The target is the PAN domain of plasminogen from Notamacropus eugenii: ESLENYIKTEGASLSNSQKKQFVASSTEECEALCEKETEFVCRSFEHYNKEQKCVIMSENSKTSSVERKRDVVLFEKRI

The starting binder is an antibody Fv: VH: QITLKESGPTLVKPTQTLTLTCTFSGFSLSESLIQLSWIRQPPGKALEWLALILNNGVTSNNPSLKSRLTVTKDTSKNQVVLTMTNMDPVDTATYYCARYGYLNAFDYWGQGTLVTVSS VL: DIQMTQSPSSLSTSVGDRVTITCRASQGISKQLAWYQQKPGKAPKLLIYEASKLQSGVASRFSGSGSGTDFTFTISSLQPEDVATYFCQQANILPWTFGQGTKLEIK

Structure prediction before any mutation:
Amino acid sequence: ESLENYIKTEGASLSNSQKKQFVASSTEECEALCEKETEFVCRSFEHYNKEQKCVIMSENSKTSSVERKRDVVLFEKRI
Amino acid sequence: QITLKESGPTLVKPTQTLTLTCTFSGFSLSESLIQLSWIRQPPGKALEWLALILNNGVTSNNPSLKSRLTVTKDTSKNQVVLTMTNMDPVDTATYYCARYGYLNAFDYWGQGTLVTVSS
Amino acid sequence: DIQMTQSPSSLSTSVGDRVTITCRASQGISKQLAWYQQKPGKAPKLLIYEASKLQSGVASRFSGSGSGTDFTFTISSLQPEDVATYFCQQANILPWTFGQGTKLEIK
């Protein structure tokens, strides 16, 4: 439900956009990390389900290239 | 009010399997962003992270210890169990369980239990 | 694995002095760095998280700074109860790794 403000793209990752990474068990946990971030404006996150990894980023697909990547889900804030 | 406590044998012979239990209270392992880790400290040496378990039950082990480590949980008892096989005198250390929370740091630790591996 | 190197390994100074301990990561970890205090026979106690944020209940004389690979921990005015070993820990990528520690003593 909290993810309603994001555009979800399965099998996608942003190139050269990494800002912080975390161990996180779900996309909901990853969203919470993006929302509480204070060192930069978090505009997107990726969840790596196999690795239990979350990457939160200041970029989105308008400012960085999108790569195909299996077992990764990209979420971008709508505004 | 958040507490963690390690329990198990304090003396183990070489080649034996160590089983340690972390009993915790004041939080649930099912809470978002909460993880629990096992960390050890040989006498006079640096801390070494051993393994973690996530709220969804997924575990991760320090690759330096390969398949020697198993972490399981019993959510009904607020317990997490570490099993470490083929113990050796170099594994003599104080073993801690510690909570890794939304601060991205180990914010609560058990008191630790010294495990001596000796004939 | 990310190696964490602390400096100095030990330090002896006077009550009231400013103490500075550094920690260097072998690769960039943003601000994902914590500092712990450990007294003999006790578990570590979290002091600083996210490189510079003070844990609740921790005295304001403790502070941290840095980003990337170089981090600094400071005690602005050393008190007798601050005699301990201090460790950094990177919180960027598994396995979590700790610095070797800095043993702080009073002259």

Numbering runs sequentially along each chain, and binder residues are labelled VH or VL. All structures and changes in binding described here are computed predictions, with no measurement behind them.

The site centres on a target strand running from Lys20 to Val23. VH Gln35, VH Leu54, VL Leu94 and VL Trp96 gather around target Val23, while VL Gln32 and VL Asn92 hydrogen-bond to target Gln21. CDR-H2 covers target Ser25 and Gln52, and CDR-H1 and CDR-H3 meet a helix bearing target Glu29, Leu33 and Lys36. VL also forms salt bridges with target Lys20 and Glu39. Each variant is compared with its parent sequence, the best design up to that point.

VH Gln35Trp replaces a CDR-H1 glutamine that rests against target Val23 and hydrogen-bonds to its backbone. The variant is predicted to bind far more weakly and is set aside. No reliable placement on the target emerges, so its contacts cannot be interpreted. The bulky indole probably cannot fit where the slender amide meets the strand.

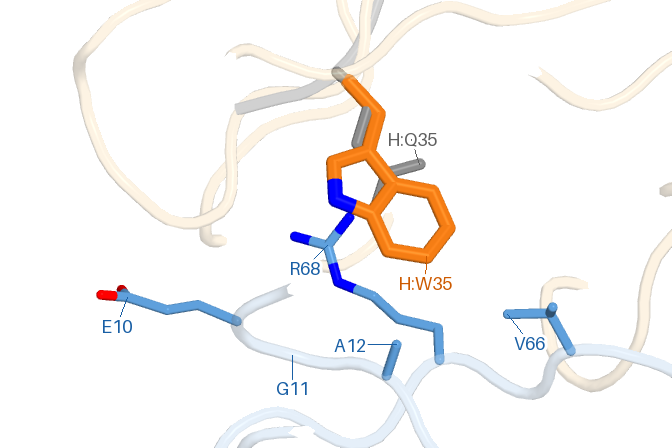
VH Gln35Trp, with the parent overlaid on the variant's pose, shows the old side chain in gray, the new one in orange and target Glu10, Gly11, Ala12, Val66 and Arg68 in blue. Each close-up shows one of several predicted models, with close polar atoms joined by dashes; the text counts only contacts that most of the models share.

VH Ser60Leu and VL Asn92Leu are made together. The serine, in CDR-H2, has no consistent target contact, and the asparagine, in CDR-L3, hydrogen-bonds to target Gln21. Predicted binding is stronger, and both swaps enter the parent sequence. VL Leu92 lies against target Gln21 and bonds to it through its own backbone, while VH Leu60 grazes target Val23, Glu51 and Gln52. VH Asn104 gains a hydrogen bond to the target Gln21 backbone, and VH Tyr102 loses its backbone bond to target Lys36. Added nonpolar contact may explain the gain, but neither swap can be credited separately.

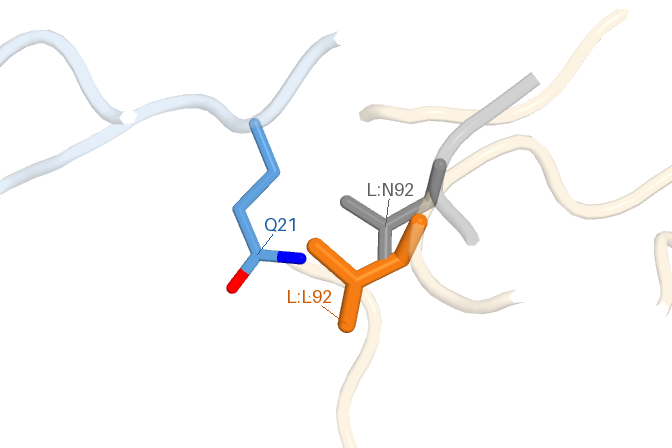
VL Asn92Leu is shown beside target Gln21.

VH Asn56Gln lengthens a CDR-H2 side chain that contacts target Ser25 and hydrogen-bonds to target Gln52. This variant is predicted to bind more weakly and is not kept. The glutamine still meets target Ser25 but loses the hydrogen bond, suggesting that the shorter side chain fits this spot better.

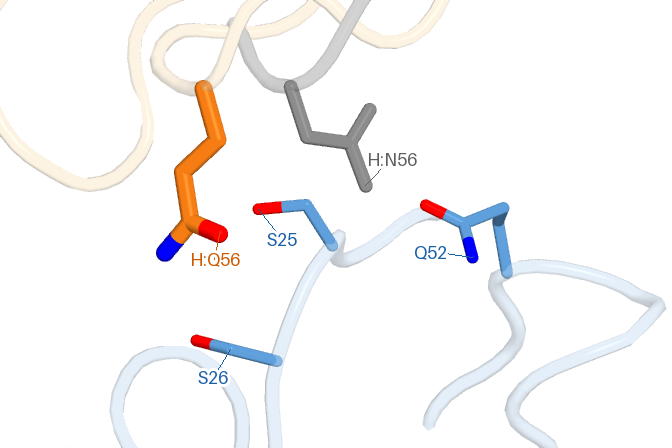
VH Asn56Gln is shown with target Ser25, Ser26 and Gln52.

VH Leu54Asn puts an amide in place of a CDR-H2 leucine nestled among target Val23, Ser25 and Gln52. Predicted binding is much weaker, so the leucine stays. The asparagine hydrogen-bonds to target Gln52 but gives up the packing, and the bonds from VH Asn56 to target Gln52 and from VL Gln32 to the target Gln21 backbone disappear. New polar contacts apparently cannot replace a hydrophobic side chain covering this central surface.

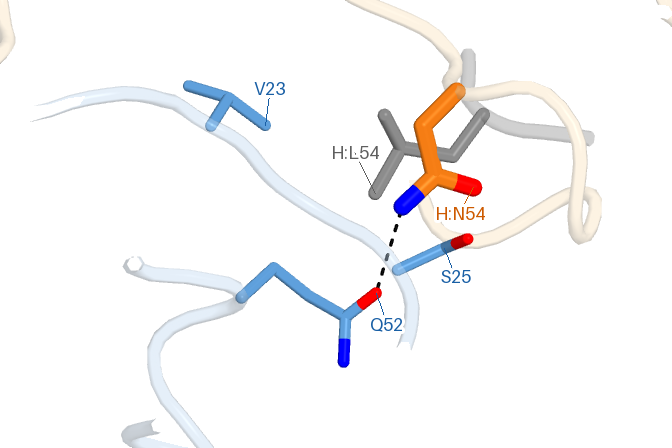
VH Leu54Asn appears with target Val23, Ser25 and Gln52.

VL Gln32Tyr alters a CDR-L1 residue that lies against target Gln21 and hydrogen-bonds to its backbone. Predicted binding is about the same, and the parent sequence stands. Tyrosine preserves both interactions, presumably because it too carries a donor far enough to reach the strand. Gains elsewhere, including a hydrogen bond from VH Ser32 to target Glu29, may offset the loss of the VH Gln35 hydrogen bond and the VL Glu50 salt bridge.

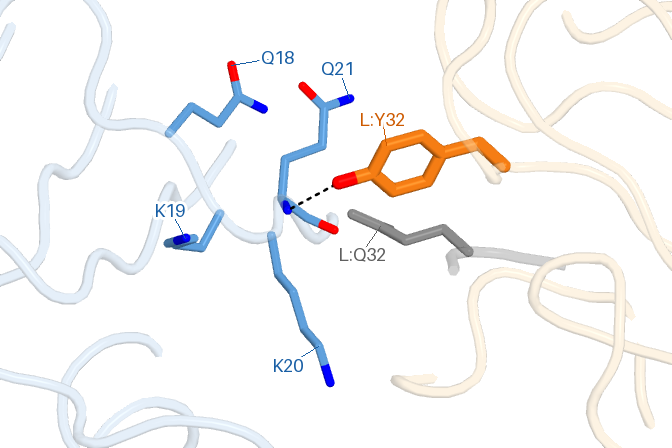
VL Gln32Tyr is drawn with target Gln18, Lys19, Lys20 and Gln21.

VH Asn56His is paired with VL Ile93Thr. The asparagine touches target Ser25 and bonds to target Gln52, whereas the CDR-L3 isoleucine only brushes target Gln21. The pair is predicted to bind more weakly and is dropped. Both new residues keep their predecessors' contacts, so the local picture does not explain the result. Hydrogen bonds to target Gln21 from VH Asn104 and VL Leu92 are lost and may matter, though either swap could be responsible.

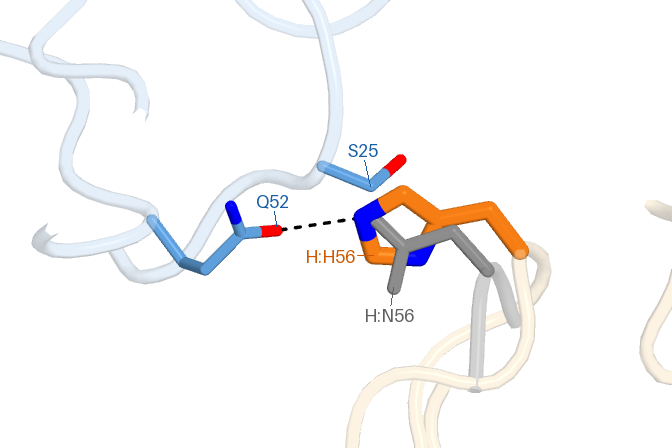
VH Asn56His is shown with target Ser25 and Gln52.

VL Lys31Thr removes a CDR-L1 charge that, in the current parent sequence, makes only slight contact with target Glu39. Predicted binding is essentially unchanged, and the swap is not retained. Threonine skims target Lys20 and Glu39, VL Ser30 gains a hydrogen bond to the target Lys19 backbone, and VH Asn104 loses its bond to target Gln21. The lysine's charge seems to contribute little.

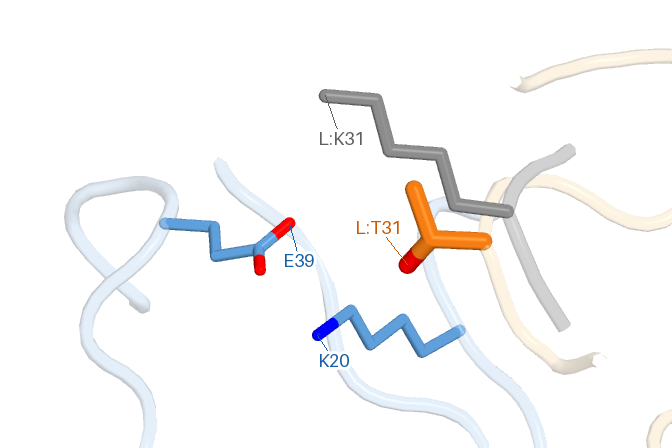
VL Lys31Thr appears with target Lys20 and Glu39.

VH Gln35Asp is combined with VL Glu50Lys. The glutamine contacts target Val23 and bonds to its backbone. The CDR-L2 glutamate forms a salt bridge with target Lys20 but sits near the similarly charged target Glu37 and Glu39. Predicted binding is far weaker, and neither swap is kept. The modelled complex is too uncertain to supply contacts. Aspartate is shorter than glutamine and lacks its hydrogen-bond donor, and lysine could repel target Lys20, so either or both may be at fault.

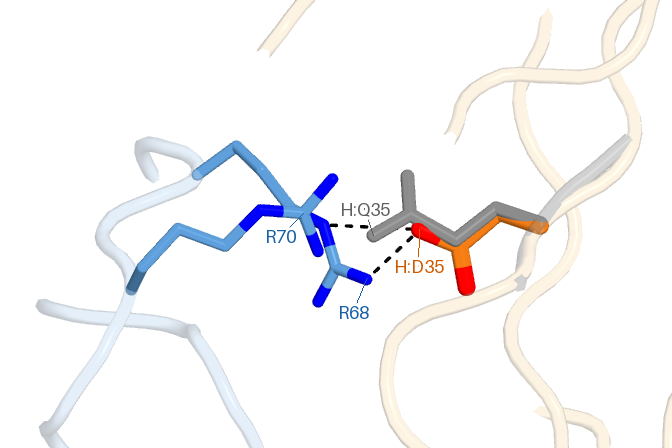
VH Gln35Asp is shown with target Arg68 and Arg70, the parent overlaid on the variant's pose.

VL Glu50Tyr exchanges the same glutamate, with its salt bridge to target Lys20 and its acidic neighbours, for a neutral aromatic residue. The variant is predicted to bind more tightly and becomes the parent sequence. Tyrosine lies against both target Lys20 and Glu39, VL Lys53 no longer sits close to the positive charge of target Lys20, and VH Leu33 gains contact with target Lys36. This patch of mixed charge probably suits a ring that can cover the carbon portions of both side chains while repelling neither.

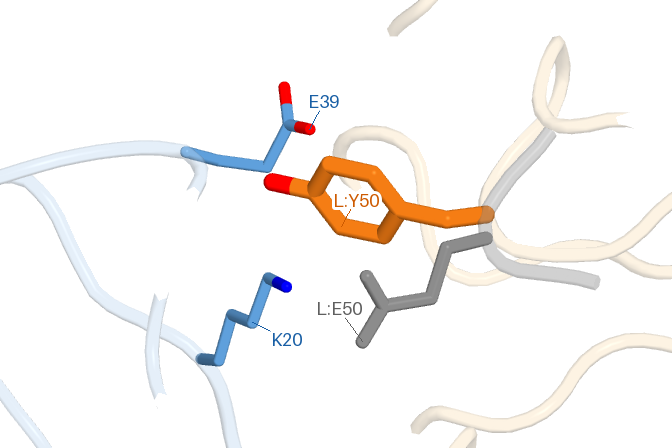
VL Glu50Tyr is drawn with target Lys20 and Glu39.

VL Gln32Ser shortens the side chain that hydrogen-bonds to the target Gln21 backbone. Predicted binding is much weaker, and glutamine is retained. Serine makes no lasting contact with the target, and VH Asn56 loses a bond to the target Ser25 backbone. Since tyrosine keeps the bond to target Gln21 and is tolerated in the earlier parent, reach appears to matter here.

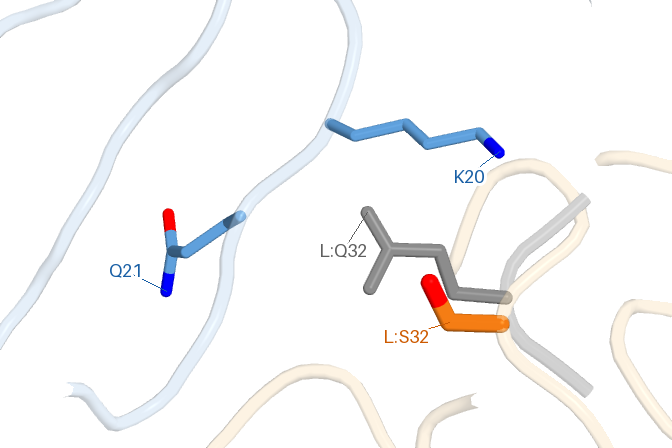
VL Gln32Ser is shown with target Lys20 and Gln21.

VL Gln32Tyr is next made alongside VL Ile93Leu, replacing the glutamine bonded to the target Gln21 backbone and the isoleucine that lightly touches the same residue. The variant is predicted to bind far more weakly and is discarded. It has no dependable pose, so contacts offer no explanation. Because VL Gln32Tyr alone is neutral in the earlier parent, the cost may come from VL Leu93, from the combination, or from crowding with the VL Tyr50 now present.

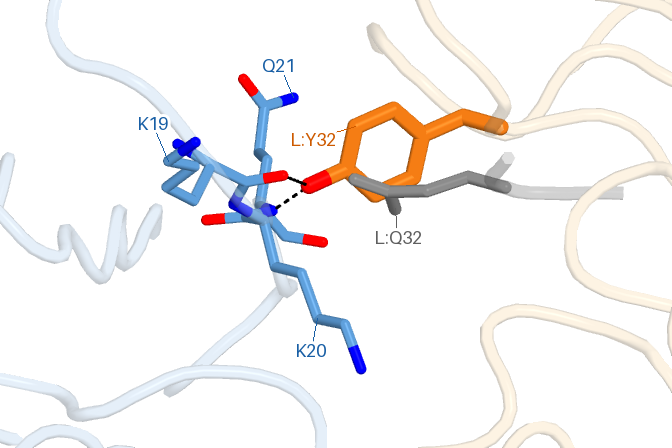
VL Gln32Tyr appears with target Lys19, Lys20 and Gln21.

VH Gln35Tyr and VH Asn56His replace two amides with rings. The glutamine contacts target Val23 and bonds to its backbone, while the asparagine rests on target Ser25 and bonds to that residue's backbone and to target Gln52. Predicted binding is weaker, leaving the parent sequence in place. Tyrosine still touches target Val23 and now hydrogen-bonds to target Glu29 and the Ser25 backbone, but histidine scarcely reaches target Ser25, and VL Leu94 loses contact with target Val23. The lost interactions probably outweigh the new ones, although the share of each swap is unresolved.

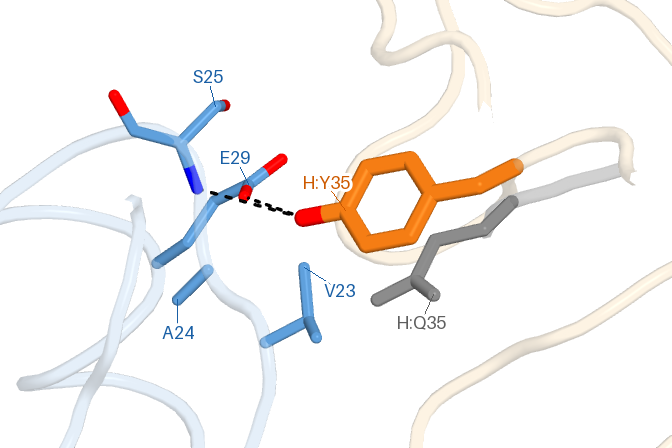
VH Gln35Tyr is drawn with target Val23, Ala24, Ser25 and Glu29.

VH Leu33Lys and VL Tyr50Lys add a positive charge to each chain. The CDR-H1 leucine lies along target Glu29, Leu33 and Lys36, with its backbone bonded to that glutamate, and the tyrosine covers target Lys20 and Glu39. The variant is predicted to bind much more weakly and is not carried forward. Its position on the target is uncertain. Each swap plausibly sacrifices packing and brings a lysine near a target lysine, but their effects cannot be separated.

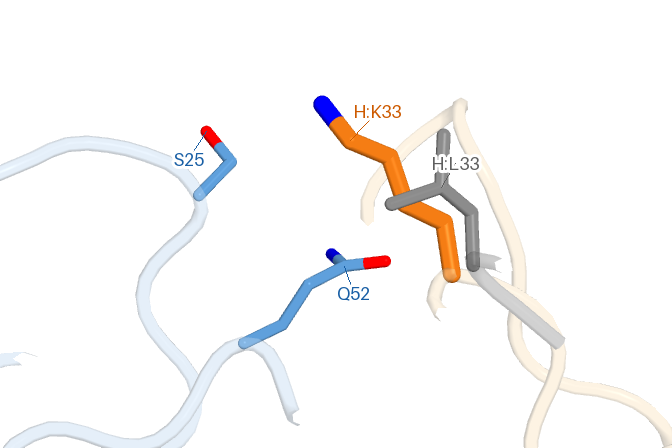
VH Leu33Lys is shown with target Ser25 and Gln52, the parent overlaid on the variant's pose.

VH Ser32Leu enlarges a CDR-H1 residue in marginal contact with target Glu29. Predicted binding is stronger, and the swap joins the parent sequence. The leucine settles against target Glu29, VH Leu33 extends its contact to target Ala32, and VH Leu60 and VL Gln32 pack against target Gln52 and Gln21, respectively. Hydrogen bonds from the VH Leu33 backbone to target Glu29 and from VH Asn55 to target Ser25 are lost, as is VH Gln35 packing against target Val23. Broader nonpolar coverage of the helix likely more than repays these losses.

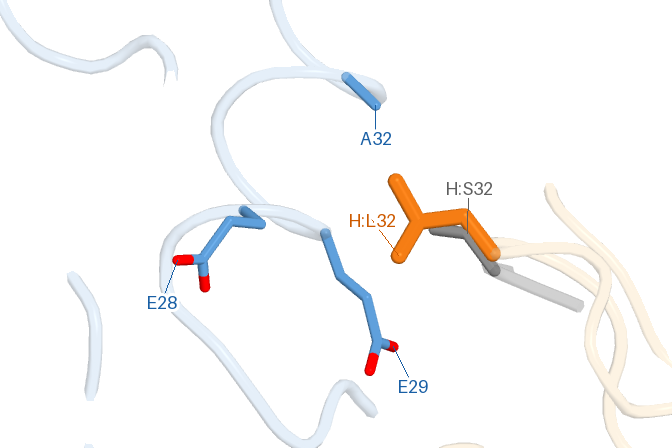
VH Ser32Leu appears with target Glu28, Glu29 and Ala32.

VH Val58Tyr changes a CDR-H2 residue that leans on target Gln52. Predicted binding is comparable, so valine remains. Tyrosine makes the same contact, while VH Leu60 loses its own with target Gln52 and VH Leu32 gains one with target Glu28. The larger ring seems to find little additional surface to use.

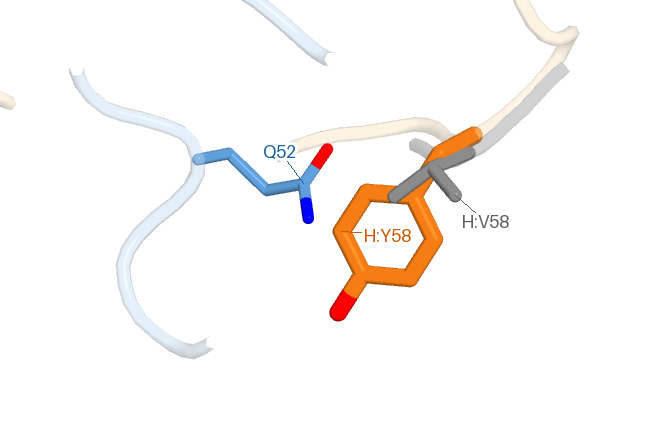
VH Val58Tyr is shown beside target Gln52.

VL Tyr50Glu restores the starting residue in place of the ring lying against target Lys20 and Glu39. The variant is predicted to bind more weakly, and tyrosine is kept. The salt bridge to target Lys20 returns, but so does the proximity of like charge at target Glu39. The comparison in both directions suggests that neutral packing is worth more here than an ion pair accompanied by repulsion.

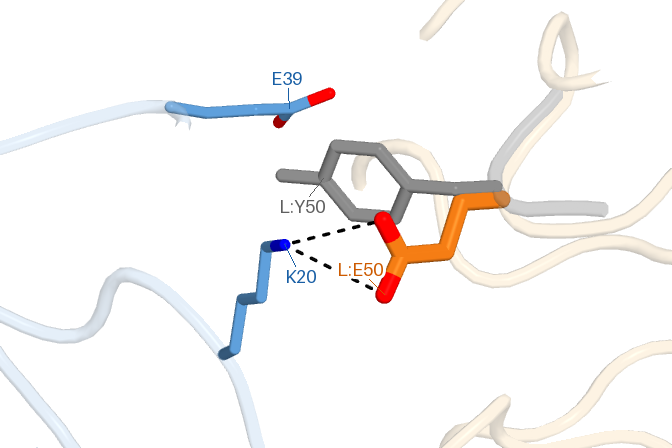
VL Tyr50Glu is drawn with target Lys20 and Glu39.

VL Lys53Leu replaces a CDR-L2 lysine that both rests against target Glu39 and forms a salt bridge with it. Predicted binding hardly changes, and the parent sequence is retained. Leucine keeps the packing without the charge, which suggests that this salt bridge adds little net benefit.

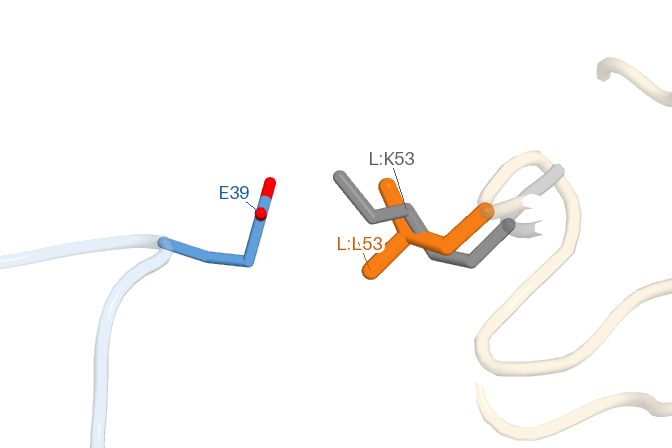
VL Lys53Leu is shown beside target Glu39.

VH Asn55Thr alters a CDR-H2 residue that now only grazes target Ser25 and Glu29. The variant is predicted to bind about as tightly and is not adopted. Threonine and the VH Leu33 backbone both gain hydrogen bonds to target Glu29, while VH Leu52 loses contact with target Val23. These changes may cancel, particularly as new hydrogen bonds must compete with water.

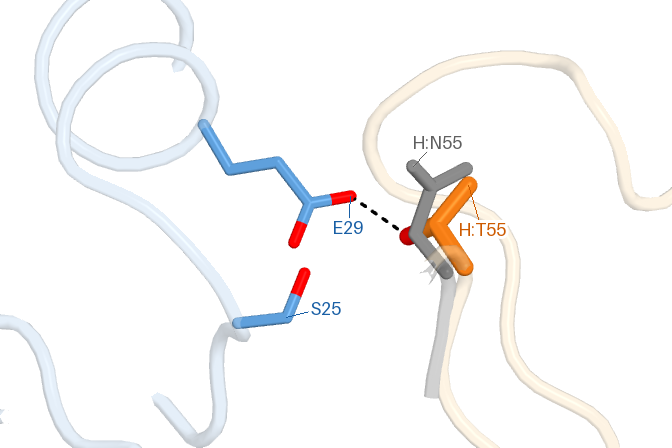
VH Asn55Thr appears with target Ser25 and Glu29.

The best design overall carries VH Ser32Leu, VH Ser60Leu, VL Glu50Tyr and VL Asn92Leu. It is predicted to bind far more tightly than the starting Fv, and its interface is modelled with confidence.

Its sequence is: VH: QITLKESGPTLVKPTQTLTLTCTFSGFSLSELLIQLSWIRQPPGKALEWLALILNNGVTLNNPSLKSRLTVTKDTSKNQVVLTMTNMDPVDTATYYCARYGYLNAFDYWGQGTLVTVSS VL: DIQMTQSPSSLSTSVGDRVTITCRASQGISKQLAWYQQKPGKAPKLLIYYASKLQSGVASRFSGSGSGTDFTFTISSLQPEDVATYFCQQALILPWTFGQGTKLEIK

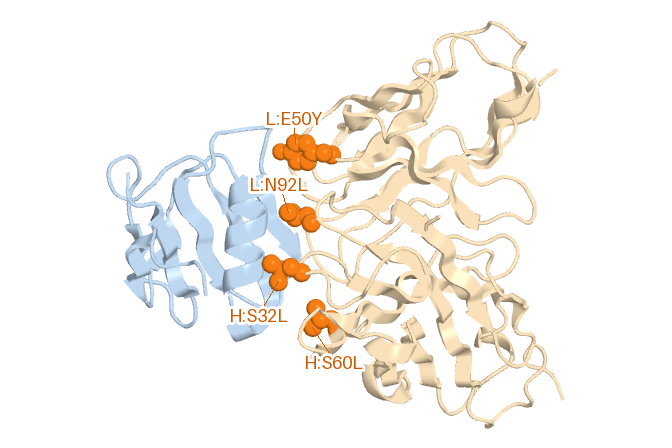
The whole final complex shows the target in pale blue and the binder in pale orange, with side chains that differ from the start as orange spheres.

Against this target, the predictions favor a binder that combines nonpolar coverage with hydrogen bonds to the strand backbone. VH Leu52, VH Leu54, VL Leu94 and VL Trp96 surround target Val23, and a hydrophobic residue at VH 54 appears especially important. VH Gln35, VH Asn104 and VL Gln32 supply polar groups that reach the backbone of target Val23 and Gln21. Leucines at VH 32 and 33 cover the helix, a neutral aromatic at VL 50 suits target Lys20 and Glu39, and compact asparagine is preferred at VH 56. Leucines at VH 60 and VL 92 are favored as a pair, while VH 55, VH 58, VL 31 and VL 53 each tolerate the alternative tried.

The predictions argue against an amide at VH 54, a short side chain at VL 32 and a charge at VL 50. Every variant that replaces VH Gln35 or VL Ile93, or puts lysine at VH 33, also has weaker predicted binding, although among these only VH Gln35Trp is examined alone.